Nanobody variants against a BON domain-containing protein

The target is a BON domain-containing protein from unclassified Armatimonadota.

Target sequence: MSIADASMTRDVLRDLGRRPVDISNLDVHVQHGVVYLRGRIDKLRGYYEDMDLEEELNIILKCLHQKTGITDVVCEVDLQGPSIRERMSPRRRRYY

Starting nanobody sequence: DVQLVESGGGLVQAGGSLRLSCAASGFTFSDYNMYWGRQAPGKGREWVSGIGPDARIKAYASSVKGRFTISRDNAKNTLYLQMNNLKPEDTALYYCARDDTGNLVPKGSNGDHWGQGTQVTVSS

Predicted structure:
């Protein structure tokens, strides 16, 4: 892992931190200009509107695609896991 | 007429590899997100992997990460899925689809145009 890869990883994490999602369980790293996203994104605590995590993930992917120094994006993010908020404040939306 | 024709399926031993192809016609292939889905016997359709129009964004379901690689050749209007380290759980009808929603990572099958599919059977 190069210094440039580590620097770009921090840069990507900073950009993702501006999004209205919880990235504490998201694994991000950059290798040779390729961004790898693994783990999951979650809804922010206290958010009462129906947040569409799939839509937000697609926005993130488009933003990363446009980022200088990034050639490719590989997404392996899981959107199926329950959030702490969902368990404590049940939402009416359900998967299938 | 949008047409998507899958090929490359077959019977393979666990641990083996297959490469699926999807020939596209009737639309400007390079303008669209494309994806592979699969349907195992008696189960619902499952999104497997998607790829953006210029092939720079690729997404994978967690069940196939590290084993499958999606690619496309826009000059040949062809979508590919390289499947390595196949498991019996990968046994399914695999279909390619054009995404009409603008989303690369949909949950479930949401493409408007699908192919007929190609069967992949992985034996123990």
């Amino acid at each position: 892992m190069s210094i440039a890869d580590a620097s770009m990883t921090r840069d990507v994490l900073r950009d993702l931190g501006r999004r209205p999602v919880d990235i504490s369980n998201l694994d991000v790293h950059v290798q040779h200009g390729v961004v790898y996203l693994r783990g999951r994104i979650d809804k922010l605590r206290g958010y009462y509107e129906d947040m569409d995590l799939e839509e937000e993930l697609n926005i993130i992917l488009k933003c990363l695609h446009q980022k200088t120094g990034i050639t490719d994006v590989v997404c392996e993010v899981d959107l199926q896991g329950p959030s702490i908020r969902e368990r404590m404040s049940p939402r009416r939306r359900r998967y299938y | 007429d949008v047409q998507l024709v899958e090929s490359g399926g077959g019977l393979v031993q666990a641990g083996g590899s297959l490469r699926l192809s999807c020939a596209a016609s009737g639309f400007t292939f390079s303008d669209y997100n494309m994806y592979w889905g699969r349907q195992a016997p008696g189960k619902g359709r499952e999104w497997v992997s998607g790829i953006g129009p210029d092939a720079r964004i690729k997404a994978y379901a967690s069940s196939v990460k590290g084993r499958f690689t999606i690619s496309r050749d826009n000059a040949k209007n062809t979508l590919y899925l390289q499947m390595n380290n196949l498991k019996p759980e990968d046994t399914a009808l695999y279909y390619c689809a054009r995404d009409d929603t603008g989303n690369l990572v949909p949950k479930g099958s949401n493409g408007d145009h699908w192919g007929q599919g190609t069967q992949v059977t992985v034996s123990s």

All structures and outcomes here are predictions from a structural model, plausible but unconfirmed by measurement.

1. What happens when the binder's CDR2 takes D to L at position 54 and K to Y at position 58? The modelled interaction gets much weaker. In the starting design, binder D54 hydrogen-bonds to target H65, and binder K58 pairs backbone to backbone with target strand residues V73 and C75. Leucine's side chain cannot hydrogen-bond, which may matter, but the candidate has no reliable placement to inspect. The starting sequence remains the working design.

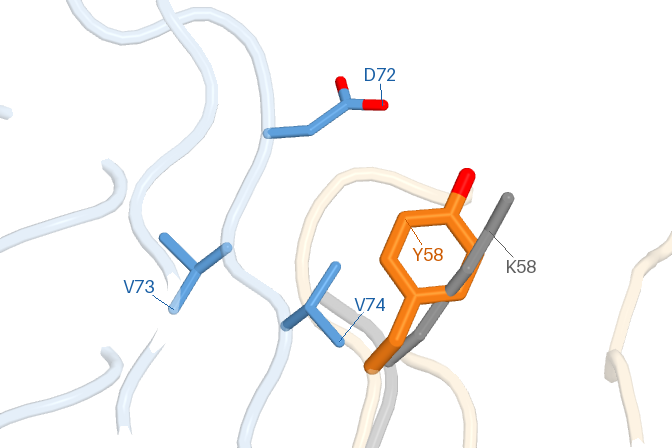
K to Y at position 58 is overlaid on the earlier pose, with the old side chain gray, the new one orange and target D72, V73 and V74 blue. Only one of the repeated predictions is pictured each time, with dashes for its possible hydrogen bonds; the text goes by what most predictions agree on, which may be fewer bonds.

2. How does CDR3 respond to L to A at position 104 and G to M at position 108? The modelled interaction weakens sharply, and neither edit is kept. Beforehand, binder L104 makes a backbone hydrogen bond to target helix residue N58, while binder G108 has no lasting contact. Afterwards, the binder's position is uncertain. Alanine offers less nonpolar surface and methionine allows fewer loop shapes than glycine, so either could be responsible.

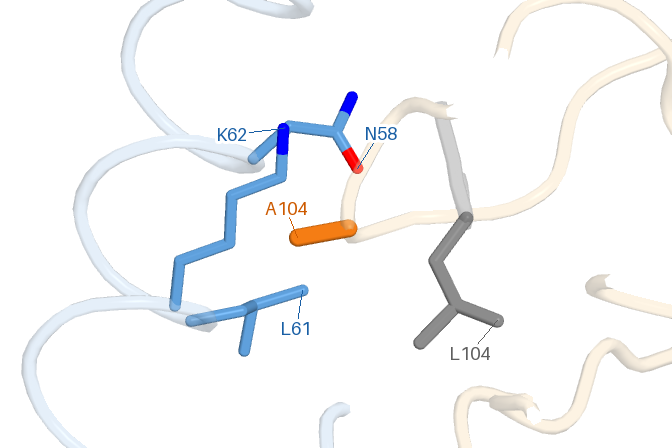
L to A at position 104 is overlaid on the earlier pose beside target N58, L61 and K62.

3. What comes of I to W at position 57 with K to V at position 58? A much weaker modelled interaction results, so the working design stands. Binder I57 rests against target L61, H65 and V73, where helix meets strand, and binder K58 continues the backbone pairing. No dependable arrangement emerges for the candidate. Tryptophan may be too large for this junction, although the valine could also contribute.

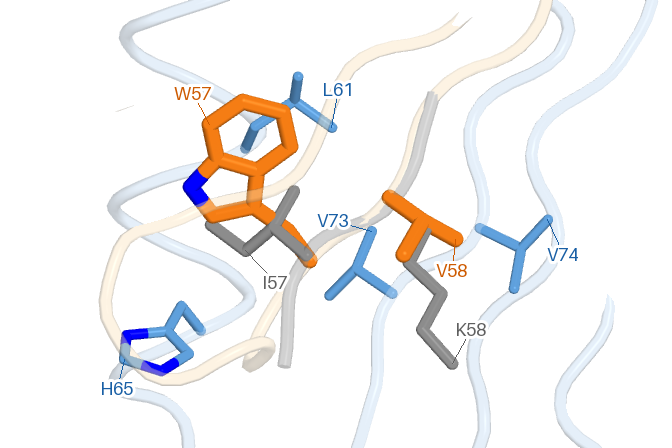
I to W at position 57 and K to V at position 58 are overlaid on the earlier pose near target L61, H65, V73 and V74.

4. What about R to Y at position 56 and I to Y at position 57? The modelled interaction becomes far weaker, and both edits are dropped. Binder R56 lies against target H65 and shares a backbone hydrogen bond with target V73, two residues that binder I57 also touches. Adjacent tyrosine rings might crowd this spot, but the candidate settles into no clear pose that could show it.

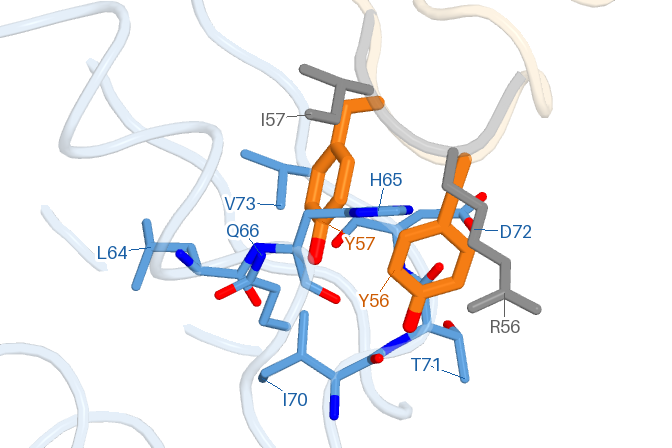
R to Y at position 56 and I to Y at position 57 are overlaid on the earlier pose near target H65, I70, T71 and V73.

5. Where do I to L at position 57 and P to T at position 106 lead? The modelled interaction gets stronger, and this candidate becomes the working design. Leucine, the same size as isoleucine, keeps the contacts with target L61, H65 and V73. Binder P106 only grazes target E54, whereas threonine, with its hydroxyl, hydrogen-bonds to it. The binder also shifts, so that its G102 makes a backbone hydrogen bond to target K62 and its L104 meets target L61. The threonine is a plausible source of the gain, though it is not tested alone.

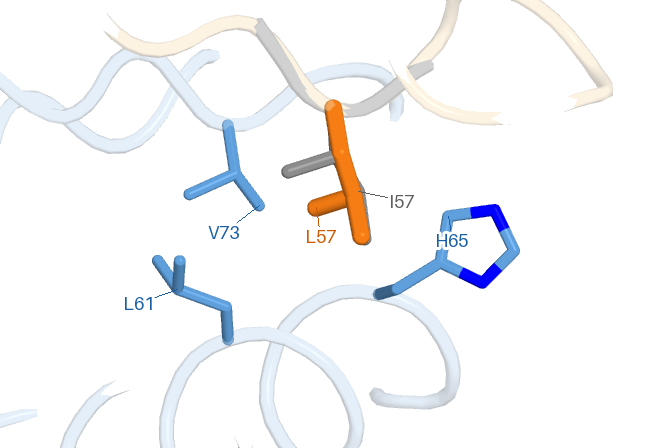
I to L at position 57 is shown with target L61, H65 and V73.

6. What follows from L to I at position 57, restoring the isoleucine, together with G to A at position 111? The modelled interaction strengthens, and both edits carry forward. Binder residue 57 touches the same three target residues, and binder residue 111 has no stable contact in either form. Elsewhere, binder K107 comes to rest on target L79, while binder L104 leaves target L61. These contacts do not clearly explain the gain.

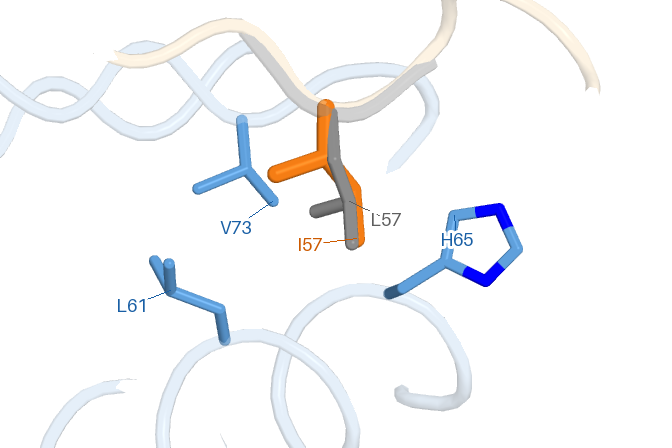
L to I at position 57 is shown with target L61, H65 and V73.

7. How does the working design take I to W at position 57 and K to L at position 58? Its modelled interaction gets much weaker, so the edits are discarded. The binder can no longer be placed reliably, leaving its I57 packing and K58 backbone pairing unconfirmed. Tryptophan now fares poorly with two different partner edits, which fits a size limit near target L61, H65 and V73, but both candidates also lose the lysine.

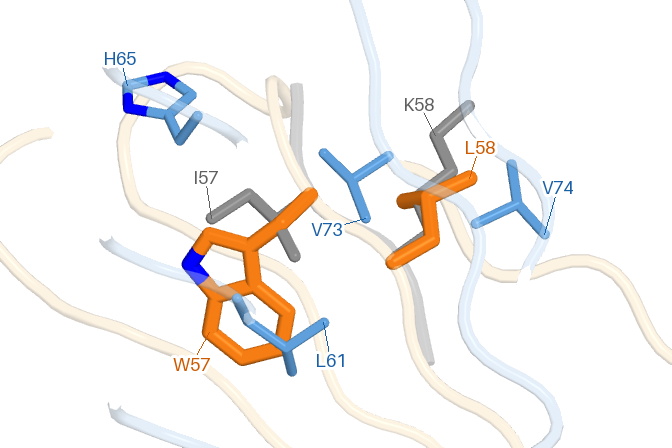
I to W at position 57 and K to L at position 58 are overlaid on the earlier pose near target L61, H65, V73 and V74.

8. What is the effect of R to M at position 56 and G to W at position 102? The modelled interaction is far weaker, and the working design is unchanged. Before the edits, binder R56 both touches and hydrogen-bonds to target H65, and binder G102 has its backbone bond to target K62. After them, no trustworthy pose appears. Methionine lacks arginine's side-chain hydrogen-bond donors, and tryptophan may not fit where glycine approaches the helix.

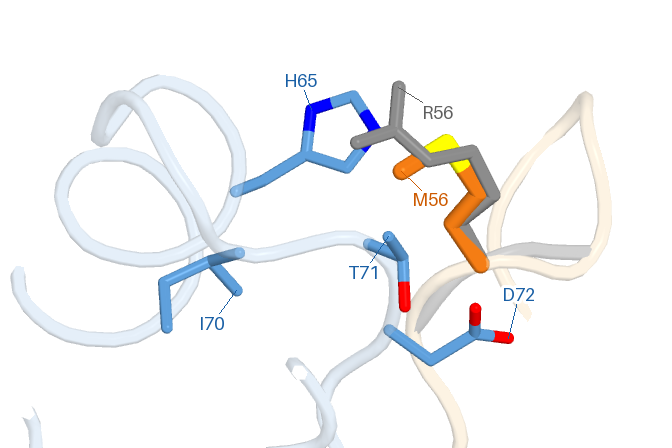
R to M at position 56 is overlaid on the earlier pose beside target H65, I70, T71 and D72.

9. What do G to S at position 52 and T to R at position 106 do? They make the modelled interaction stronger, and both join the working design. The hydrogen bond from binder T106 to target E54 gives way to a salt bridge from R106, and binder N103 and K107 now also press against that glutamate. Binder residue 52 has no persistent target contact before or after. Pairing opposite charges is the likeliest explanation, though serine could help indirectly by shaping CDR2.

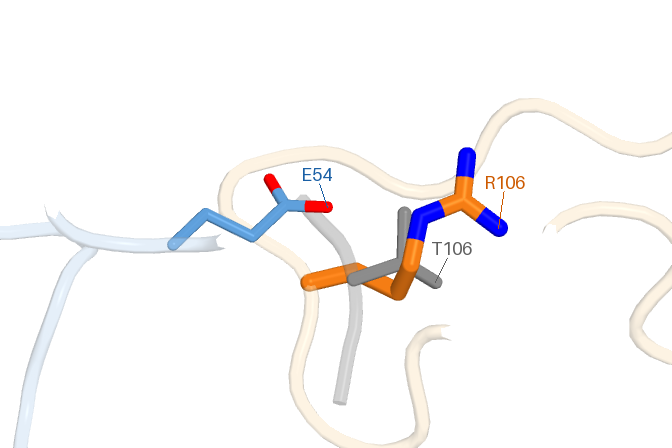
T to R at position 106 is shown with target E54.

10. How does a candidate with K to F at position 107 and G to Q at position 108 fare? The modelled interaction gets weaker, and it is set aside. Binder K107 touches target E54 and L79 and makes a backbone hydrogen bond to the glutamate, but phenylalanine retains only the L79 contact. Binder N103 also loses touch with target E54, and the glutamine, like the glycine, finds no regular partner. A flexible, positive side chain probably suits this acidic spot better than a ring.

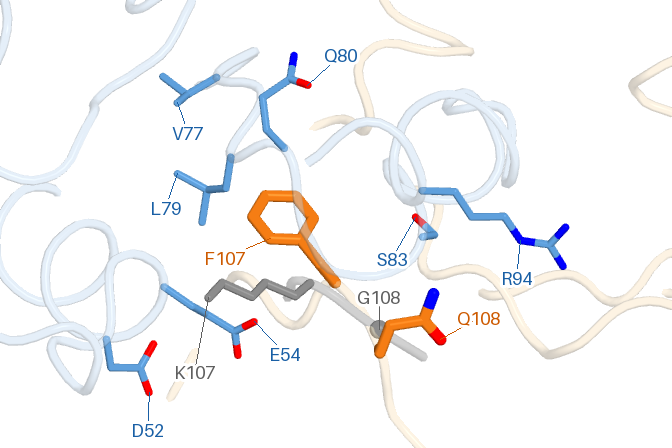
K to F at position 107 and G to Q at position 108 are shown with target residues including E54 and L79.

11. What happens with P to A at position 53 and L to F at position 104? A stronger modelled interaction makes this the working design. Binder F104 keeps the backbone hydrogen bond to target N58 and adds packing against target L61 and K62, while binder residue 53 still has no sustained contact. The binder shifts, gaining hydrogen bonds from its R56 to target H65 and from its N103 to target K62. In exchange, binder N103 leaves target E54 and binder V105 leaves target L79. The broad ring probably covers the helix better, although removing proline may also help CDR2 settle.

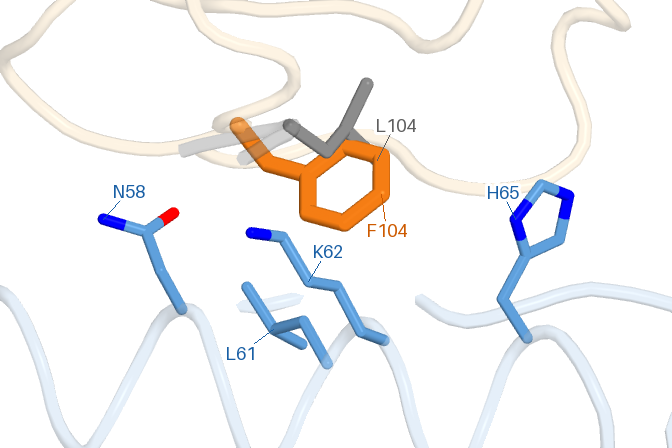
L to F at position 104 is shown with target N58, L61, K62 and H65.

12. What results from I to K at position 57 and G to W at position 102? The modelled interaction weakens greatly, and neither edit stays. In the working design, binder I57 sits against target L61, H65 and V73, and binder G102 just brushes target K62. The candidate's placement is unresolved. Lysine would bring a charge into a largely nonpolar junction, and tryptophan may distort CDR3.

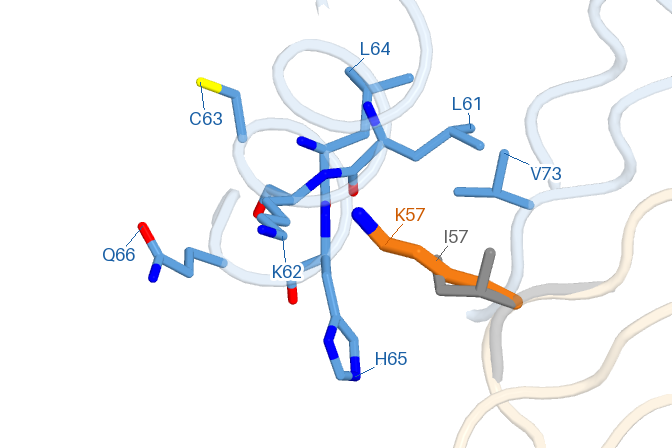
I to K at position 57 is overlaid on the earlier pose among target residues including L61, H65 and V73.

13. What about K to I at position 58 with F to H at position 104? The modelled interaction gets much weaker, leaving the working design as it is. With no convincing pose, neither the strand pairing of binder K58 nor the helix contacts at binder position 104 can be traced. Histidine is smaller and more polar than phenylalanine and may cover target L61 poorly. Isoleucine could in principle make the same backbone bonds as lysine, so its role is unclear.

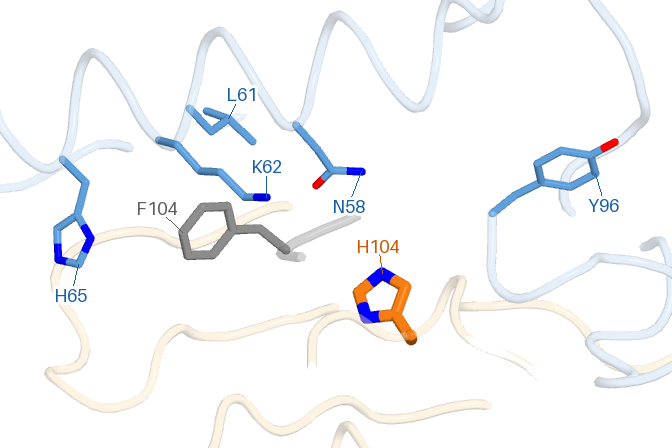
F to H at position 104 is overlaid on the earlier pose near target N58, L61, K62 and H65.

14. How do G to E at position 102 and V to T at position 105 play out? The modelled interaction is much weaker, and both are rejected. Binder V105 nestles against target L57 and makes a backbone hydrogen bond to target N58, but the candidate's contacts cannot be assigned with confidence. Threonine would put a hydroxyl into that nonpolar contact. Glutamate might attract target K62, which the glycine only skims, yet any such benefit appears outweighed.

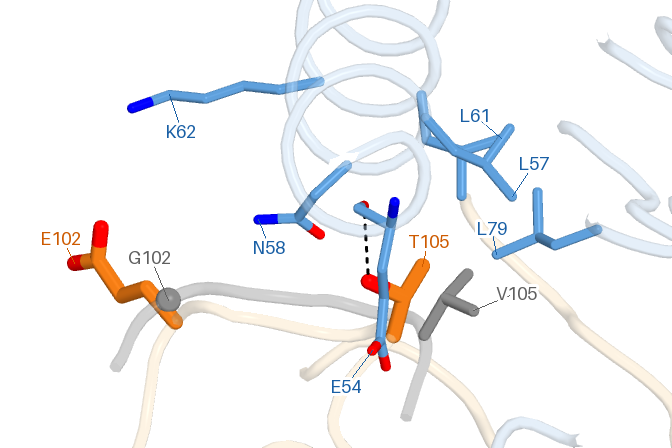
G to E at position 102 and V to T at position 105 are shown with target residues including L57, N58 and K62.

15. What changes with Y to D at position 35, in CDR1, and F to I at position 104? The modelled interaction becomes far weaker, so the working design holds. Isoleucine preserves the backbone bond to target N58 but loses the ring's packing against target L61 and K62. The binder moves, breaking hydrogen bonds from its R56 to target H65 and I70 and from its N103 to target K62. Binder residue 35 has no consistent target contact either way, though a charge there could unsettle the nanobody itself.

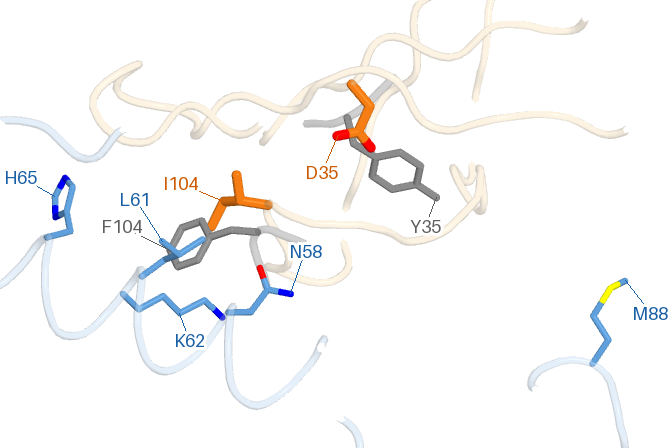
Y to D at position 35 and F to I at position 104 are shown with target N58, L61, K62, H65 and M88.

16. Where do F to H at position 104 and K to I at position 107 take the design? The modelled interaction gets much weaker, and the edits are not kept. Binder F104 covers target L61 and K62, and binder K107 leans on target E54, whereas the candidate has no well-defined pose. A more polar ring and a lost positive charge could each contribute.

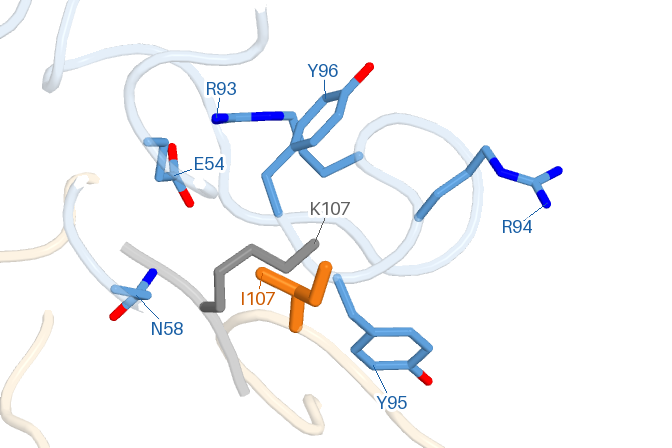
K to I at position 107 is overlaid on the earlier pose near target residues including E54 and N58.

The best design overall is candidate 11, whose modelled interaction is much stronger than the starting design's. It carries G to S at position 52, P to A at position 53, L to F at position 104, P to R at position 106 and G to A at position 111.

Final sequence: DVQLVESGGGLVQAGGSLRLSCAASGFTFSDYNMYWGRQAPGKGREWVSGISADARIKAYASSVKGRFTISRDNAKNTLYLQMNNLKPEDTALYYCARDDTGNFVRKGSNADHWGQGTQVTVSS

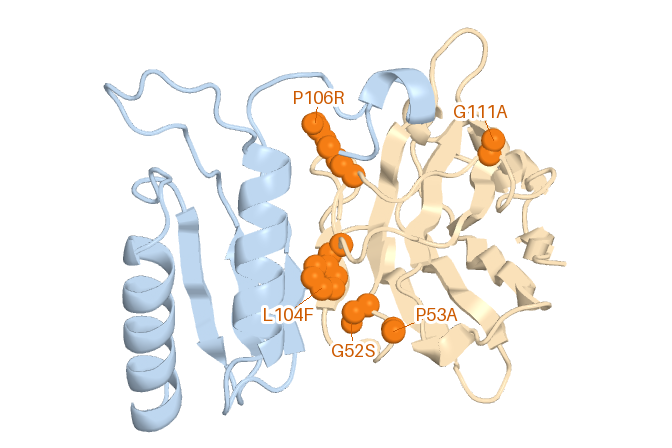
The whole final complex shows the target in pale blue and the binder in pale orange, with side chains that differ from the start as orange spheres.

The predictions favor a binder that grips both the target's strand and its helix, though side-chain preferences are inferences because every edit comes in a pair. Binder R56, K58 and Y60 pair through their backbones with target V73 and C75, and binder framework residues Y60, S62 and K65 add packing along target V74, E76 and D78. Binder D54 and R56 supply polar partners for target H65, while position 57 suits a medium aliphatic side chain, isoleucine or leucine.

In CDR3, the predictions favor phenylalanine at 104 against target L61 and K62, nonpolar valine at 105 against target L57, asparagine at 103 bonding to target K62, and positive residues at 106 and 107 beside target E54. They argue against large rings or lysine at 57, hydrophobic replacements at 54, 56, 58 or 107, tryptophan or glutamate in place of glycine at 102, threonine at 105, and alanine, histidine or isoleucine at 104.